Mutations in a nanobody designed against an ester cyclase

The target was an ester cyclase from Gammaproteobacteria.

Target sequence: MTAERLIRAFYQDVITADDLSRVPELFSRSFVLHGPPGSPIVPARTEGIEAFSEVLGAFMETFDVDVCIDEIMEEGELASARLTVKVTQRKPFLGLDSIGKQAEYSATNFFRVGDGQIQEEWMTEDFPGMLMQLGCRLHGPDGKLVA

Starting nanobody (numbered sequentially, like the target): QVQLVESGGGLVQAGGSLRLSCAASGNIHTPLTAGWYRQTPGSQRELVATIALKTLVGAGNTNYVDSVKGRFTISGDNAKNTVYLQMSSLKPEDTAVYYCNLLDLDPAAKDLYLYWGQGTQVTVSS

Modelled complex:
């Protein structure tokens, strides 16, 4: 399966379809996910498809997720996807009770593909933008609003 | 009002060890992330280490700049609202003012607060 087909299946048939059943087909058992360091959404590193399915499952239980693929580029074993992600909060999240609120944010994720499966992913997602749209406000060291 | 106070800095010979502490006082709600940064005169403050204190599916994920990997360890103690930086195999190049930060979420008010400490000096002599 090509990198483009793997990536489209991941975003459409797993995430948007809310269906984890294809994860073992699309992802290597030794898959590694690199989340943004220090993010309150996903861990900075997730090893193996079992741990990855737990991270995905927690996110997809918390949010209804609709992913629009804006662009996919690939070269050799590397690929990237530029995305527009729409989420609707379904459950309380980090104590935030914004059920029914929506956020739309951009993501640009990088992938390494081999042996017909996704081997590694690096996330660059606008989770701060997501949090602001869900109602959070950021305060600087002096207590004043920044965003 | 939250204040972060760094401690544990000082003068140490190369190859030695120090443990920095960053204690948060005041109304802390849900600490999400913390980090240690360092700065020398005339330079921008640089990242040293970060820790995710809370995520959607767990806690304790750490990240380090390459120059300290294997020598420094960041950790947290949520019961004490304290973050630590254990520094070993110290080099003269590690001489700097070390600052901690903390991102705290008040989920009731939906407020995120980024706090910084005042800094603690670490000096590593040859």
């Amino acid at each position: 399966m090509t990198a483009e087909r793997l990536i489209r299946a991941f975003y459409q048939d797993v995430i948007t379809a809310d269906d984890l059943s294809r994860v073992p087909e699309l992802f290597s058992r030794s898959f590694v996910l690199h989340g943004p360091p220090g993010s309150p959404i996903v861990p900075a590193r997730t090893e193996g498809i079992e741990a990855f399915s737990e991270v995905l499952g927690a996110f997809m239980e918390t949010f209804d997720v609709d992913v629009c693929i804006d662009e996919i580029m690939e070269e050799g074993e590397l690929a990237s996807a530029r995305l527009t992600v729409k989420v609707t909060q379904r459950k309380p999240f980090l104590g935030l009770d914004s059920i029914g609120k929506q956020a739309e944010y951009s993501a640009t994720n990088f992938f390494r593909v081999g042996d017909g499966q996704i081997q590694e992913e690096w996330m660059t997602e606008d989770f701060p933008g997501m949090l602001m749209q869900l109602g959070c406000r950021l305060h600087g060291p002096d207590g004043k609003l920044v965003a | 009002q939250v204040q972060l106070v760094e401690s544990g800095g000082g003068l140490v010979q190369a190859g030695g060890s120090l443990r920095l502490s960053c204690a948060a006082s005041g109304n802390i709600h849900t600490p999400l992330t913390a980090g240690w940064y360092r700065q020398t005169p005339g330079s921008q403050r640089e990242l040293v280490a970060t820790i995710a204190l809370k995520t959607l599916v767990g806690a304790g994920n750490t990240n380090y700049v390459d120059s300290v990997k294997g020598r420094f360890t960041i950790s947290g103690d949520n019961a004490k609202n304290t973050v630590y930086l254990q520094m070993s195999s110290l080099k003269p190049e590690d001489t700097a003012v070390y600052y901690c930060n903390l991102l705290d979420l008040d989920p009731a008010a939906k407020d995120l607060y980024l706090y910084w400490g005042q800094g603690t000096q670490v000096t590593v002599s040859s």

All structures and binding outcomes here were computed predictions, and none was measured experimentally.

For the CDR3 mutation Y113E, the model expected binding to fall sharply. Y113 had packed against target H139, whereas the glutamate variant could not be placed reliably on the target. A charged, flexible side chain was presumably a poor substitute for an aromatic ring against histidine. The starting design remained the reference.

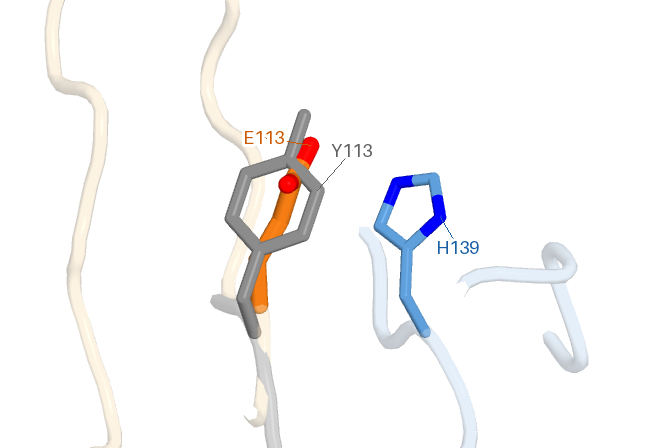
Y113E beside target H139, with the old side chain in gray, the new one in orange and the target in blue. Only one of the repeated predictions is pictured each time, with dashes for its possible hydrogen bonds; only those that persist from model to model count as bonds in the text.

Applied to the reference, A109P and Y113V in CDR3 were predicted to strongly disfavor binding. A109 had only grazed target R137, and Y113 had rested on target H139; afterwards, no dependable complex emerged. Proline may have constrained the loop, or valine may have been too short to replace the ring, but the two effects could not be separated. Neither mutation was kept.

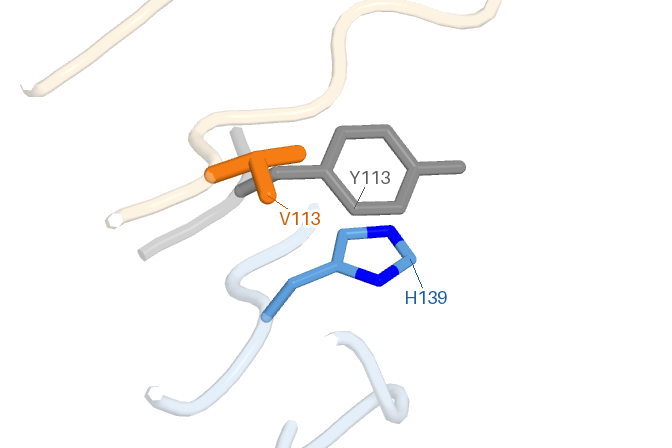
Y113V next to target H139.

Binding was evaluated for L105F with L112E, both in CDR3, and the pair badly hurt it in the prediction. L105 had leaned on target L96. L112 had packed on target L138 while its backbone hydrogen-bonded to target R137 and H139, pairing with that strand. The variant's position on the target was uncertain, and it was dropped. A charge in this nonpolar spot was a plausible cause, although the bulkier F105 may have contributed.

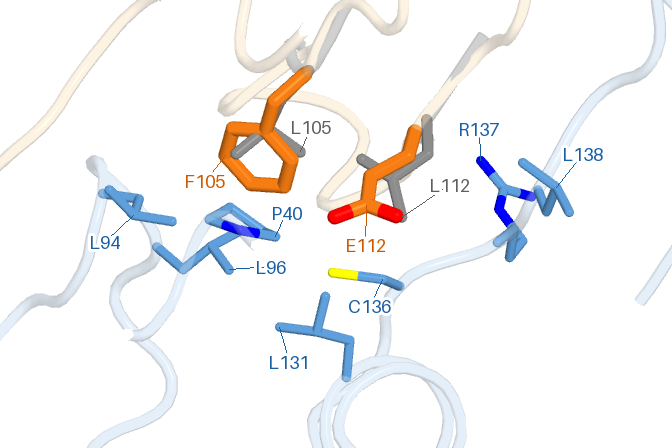
L105F and L112E overlaid on the earlier design's pose, with target residues including L96 and L138.

The P107V variant, also in CDR3, was compared with the reference. Its predicted binding was judged better, and it became the new reference. Both proline and valine packed against G95 in a target loop, so the contacts did not explain the gain. Release from the proline ring may have let the binder's backbone settle more comfortably.

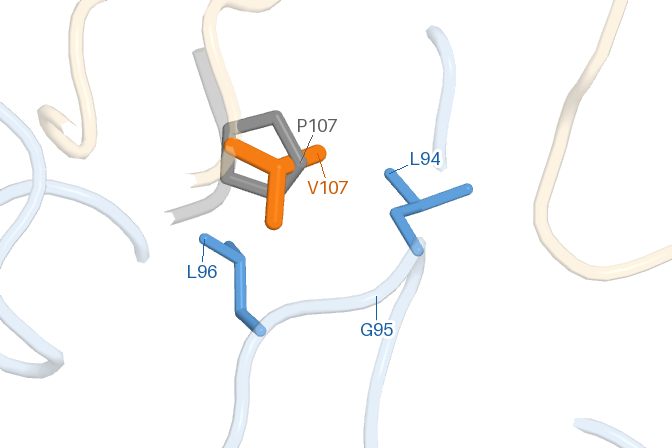
P107V beside target L94, G95 and L96.

Checked in silico, D111W with Y113H looked like a major downgrade in predicted binding. In CDR3, D111 had formed a salt bridge with target R137 and had both hydrogen-bonded to and packed on target H139, which Y113 also touched. The model found no convincing arrangement for the variant. Tryptophan could not supply the negative charge that suited the arginine, but the lost tyrosine might equally have been responsible. The reference was unchanged.

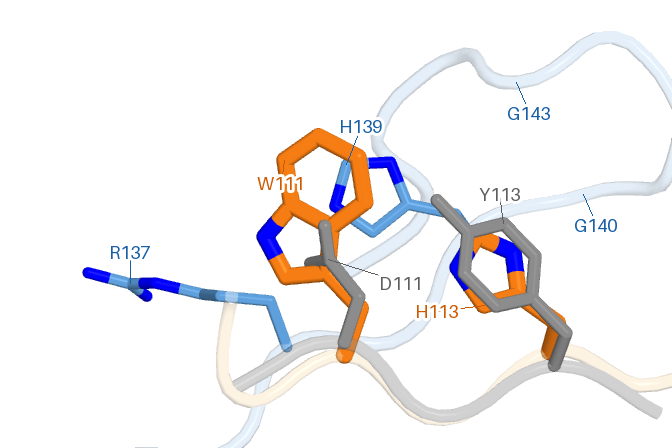
D111W and Y113H near target R137 and H139.

If L103F and L112V were adopted in CDR3, the reference was expected to remain by far the better binder, so both were left out. L103 had packed on target P40, whereas F103 merely brushed target G38. V112 preserved the strand pairing and the contact with target L138, but no longer reached target C136, which L112 touched in this reference. Elsewhere, binder L105 picked up target L94, while binder L56 lost its backbone hydrogen bond to target P40. Poorer packing at either mutated site could have accounted for the decline.

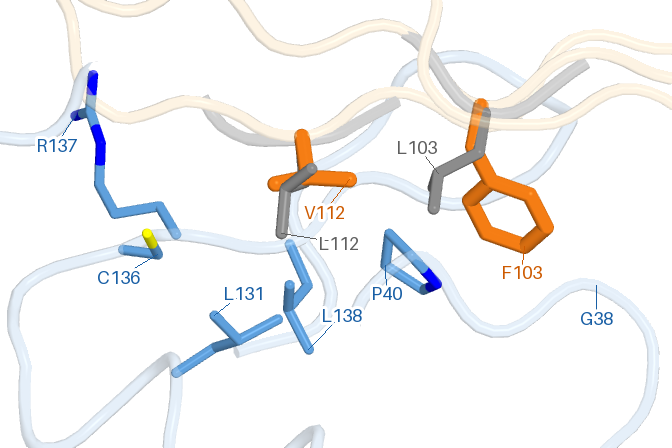
L103F and L112V with target residues including G38, P40, C136 and L138.

For L56F in CDR2, the model expected binding to fall. Leucine had occupied a largely hydrophobic site formed by target I41, A58, F59, T62 and F93, with a backbone hydrogen bond to target P40, and phenylalanine kept all of these contacts. Its neighbors shifted, however: binder T55 left target P40 as binder T33 reached it, and binder V57 traded target P43 for A58. The larger ring may have fitted only by displacing the loop. L56 was retained.

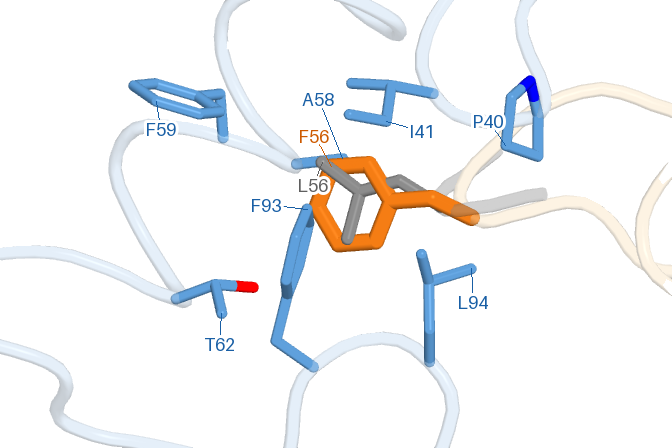
L56F among target P40, I41, A58, F59, T62 and F93.

Applied alone to the reference, L112H was predicted to disfavor binding heavily. Leucine had lain against target C136 and L138 in the middle of the paired segment, and with histidine the model could not settle on a binding mode. A flat, polar ring apparently suited this nonpolar surface poorly, and the mutation was discarded.

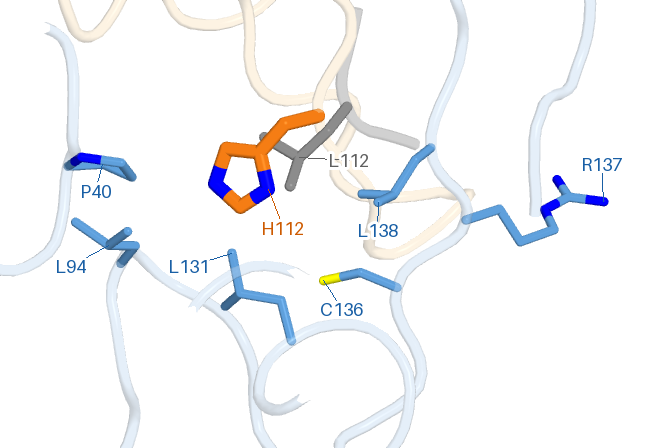
L112H overlaid on the earlier design's pose, near target L131, C136 and L138.

Binding was next evaluated for L112T, which greatly hurt the predicted interaction. In place of leucine's packing on target C136 and L138 and its backbone hydrogen bonds, there was no reliable interface to inspect. Threonine generally favors strands, so its shorter reach and polar hydroxyl were likelier problems than its backbone preference. The reference again stood.

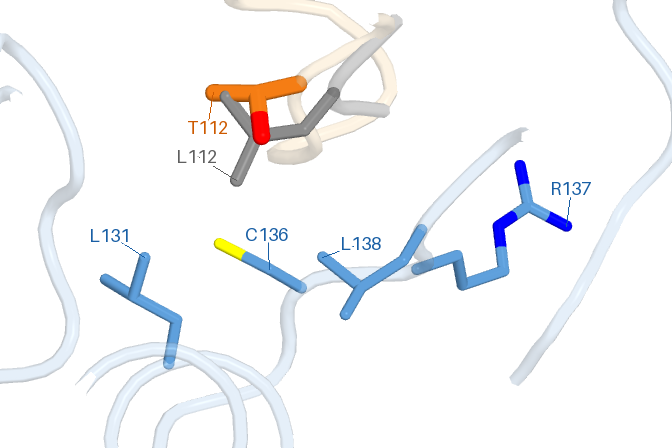
L112T overlaid on the earlier design's pose, beside target C136, R137 and L138.

The CDR3 variant carrying K110R and L112I was set against the reference. Its binding was predicted to be better, and both mutations were carried forward. R110 kept lysine's packing on target L96 and G135, its hydrogen bond to target S98 and its backbone pairing with target R137. It added a hydrogen bond to the backbone of target D97, and the like-charge approach to target K101 disappeared. I112 reproduced leucine's contacts, including target C136, consistent with a need for a nonpolar side chain of that size. Arginine's extra hydrogen-bond donors or isoleucine's preference for strands could have helped, but neither mutation was examined alone.

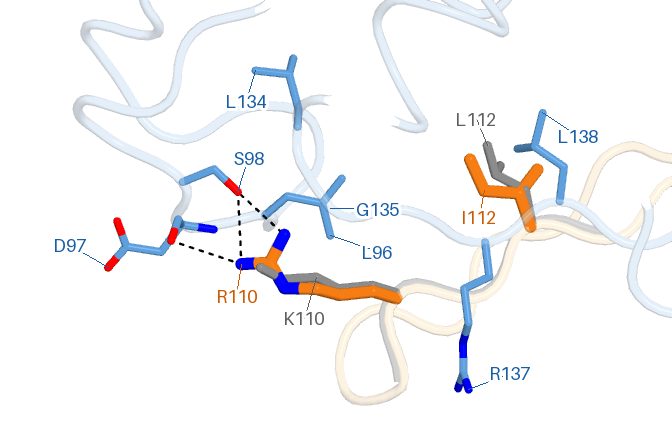
K110R and L112I with target residues including L96, D97, S98, R137 and L138.

Examined in silico, V57Y in CDR2 looked like an upgrade in predicted binding. Valine had touched target P43 and V55. Tyrosine instead lay along the target loop from P40 through I41 and V42 to P43, and hydrogen-bonded to the backbone of target S39. A broad ring with a polar tip plausibly suited this proline-rich stretch, outweighing the loss of contact between binder N61 and target P43. This variant became the reference.

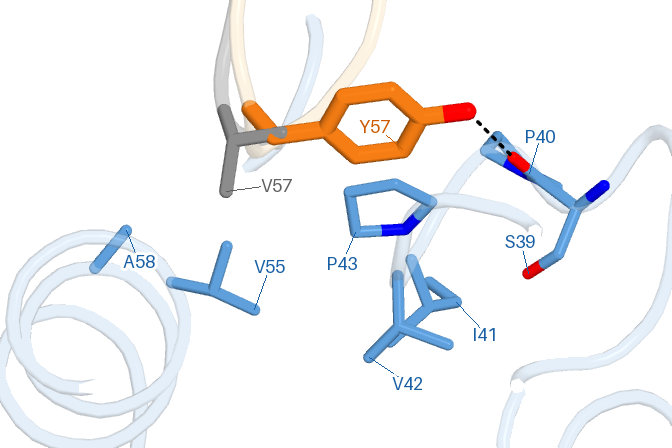
V57Y with target S39 through P43, V55 and A58.

If K54V went ahead in CDR2, the reference was expected to be the better binder. Lysine and valine each made only glancing contact with target L94, although binder L32 lost its packing on that residue in the variant. The direct contacts offered little explanation, and an indirect effect on the neighboring CDR1 was possible. K54 stayed.

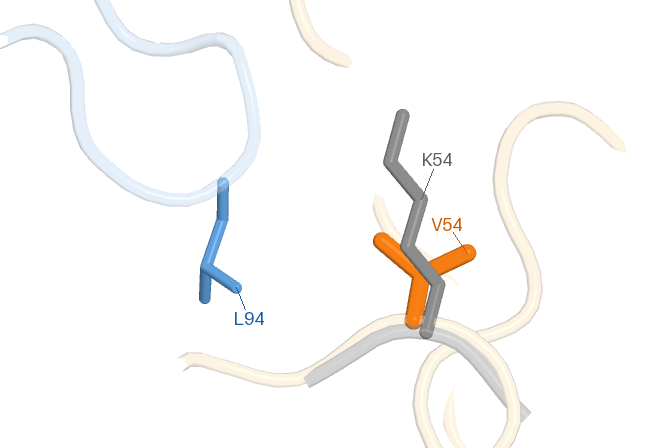
K54V near target L94.

For T33G in CDR1, the model expected binding to drop steeply. Threonine had packed on target G38 and hydrogen-bonded to its backbone, whereas glycine made no stable contact. Binder L103 also lost target P40, and new contacts from binder T50 to target G38 and binder K54 to target L94 evidently did not compensate. Target G38, having no side chain, left backbone exposed that a small hydroxyl-bearing residue seemed well suited to engage. The mutation was rejected.

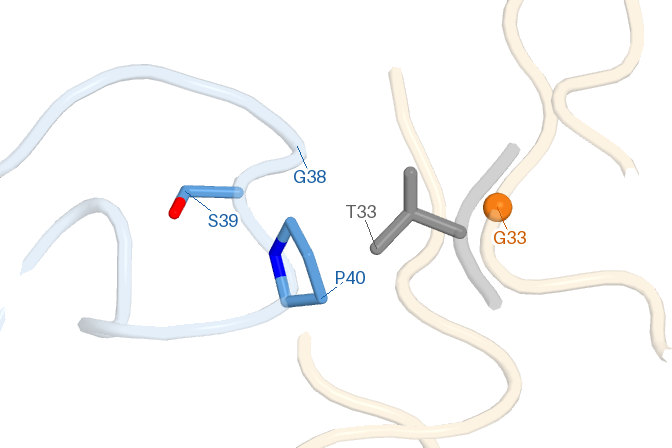
T33G beside target G38, S39 and P40.

Applied to the reference, Y57F in CDR2 and Y115L in CDR3 were computed to disfavor binding by a wide margin. Without the hydroxyl, F57 lacked the hydrogen bond to target S39. It formed a backbone hydrogen bond with target I41 and moved onto target A58, F59, T62 and F93, the site associated with binder L56. Binder T55 gained target I41 and V42, binder T33 moved from target G38 to P40, and binder L32 lost target L94. Y115 had scarcely touched target P141, and L115 had no lasting contact. The rearrangement suggested that the hydroxyl had held CDR2 in register, though a contribution from Y115L could not be excluded. Both tyrosines were kept.

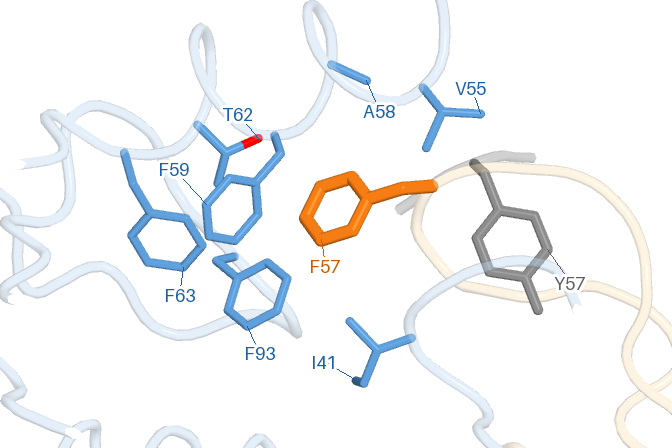
Y57F with target residues including I41, A58, F59, T62 and F93.

Binding was evaluated for R110H in CDR3, which neither clearly helped nor hurt in the prediction. In this reference, arginine packed on target G135 and hydrogen-bonded to target S98 and the backbone of target L134 and G135. Histidine gave up those contacts, keeping only the packing on target L96 and the backbone pairing with target R137. The side-chain hydrogen bonds therefore appeared dispensable, which cautioned against crediting them for the earlier gain. R110 was retained.

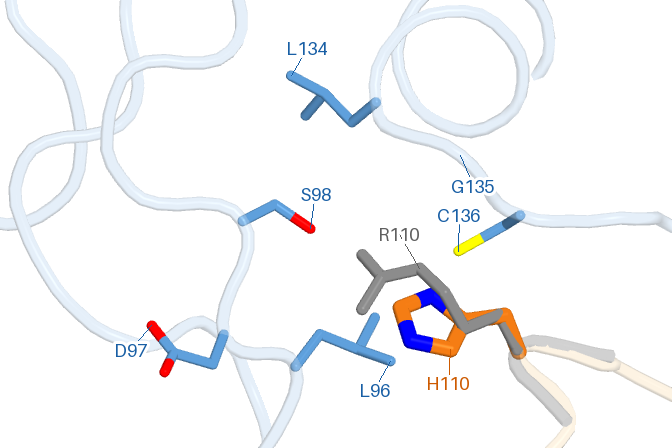
R110H with target residues including L96, S98, L134 and G135.

The best design combined V57Y, P107V, K110R and L112I. It was predicted to bind far better than the starting nanobody, with a confidently modelled interface.

Final sequence: QVQLVESGGGLVQAGGSLRLSCAASGNIHTPLTAGWYRQTPGSQRELVATIALKTLYGAGNTNYVDSVKGRFTISGDNAKNTVYLQMSSLKPEDTAVYYCNLLDLDVAARDIYLYWGQGTQVTVSS

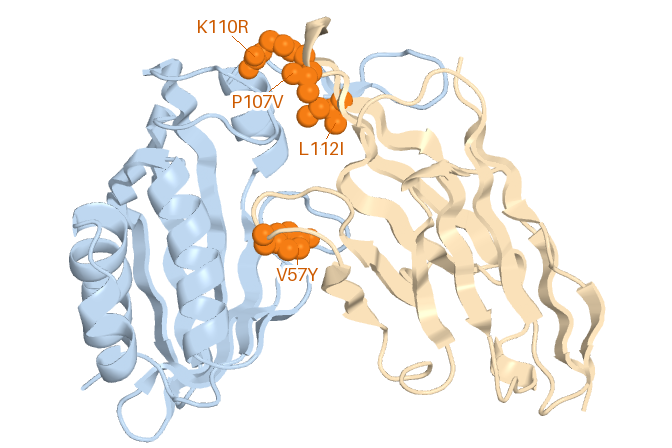
The final complex, with the target in pale blue, the binder in pale orange and the side chains that differ from the start as orange spheres.

The predictions favored a binder that held two parts of this target. Along target R137 to H139, CDR3 paired backbone to backbone through positions 110, 112 and 114. Position 112 did best with leucine or isoleucine against target C136 and L138, and every variant with a polar, charged or shorter residue there fared much worse, though only histidine and threonine were tested alone. The favored designs kept aspartate at 111 opposite target R137 and tyrosine at 113 against target H139. Position 110 accepted arginine or histidine about equally, and valine was preferred to proline at 107.

Around target G38 to P43, the predictions favored threonine at binder position 33 and tyrosine at 57, each combining packing with a hydrogen bond to the target backbone. Leucine was preferred to phenylalanine at 56 in the adjoining hydrophobic site, and lysine to valine at 54. The changes to avoid were polarity at 112, glutamate at 113, aromatic bulk at 56 and removal of the side chain at 33, along with, less certainly, loss of the hydroxyl at 57.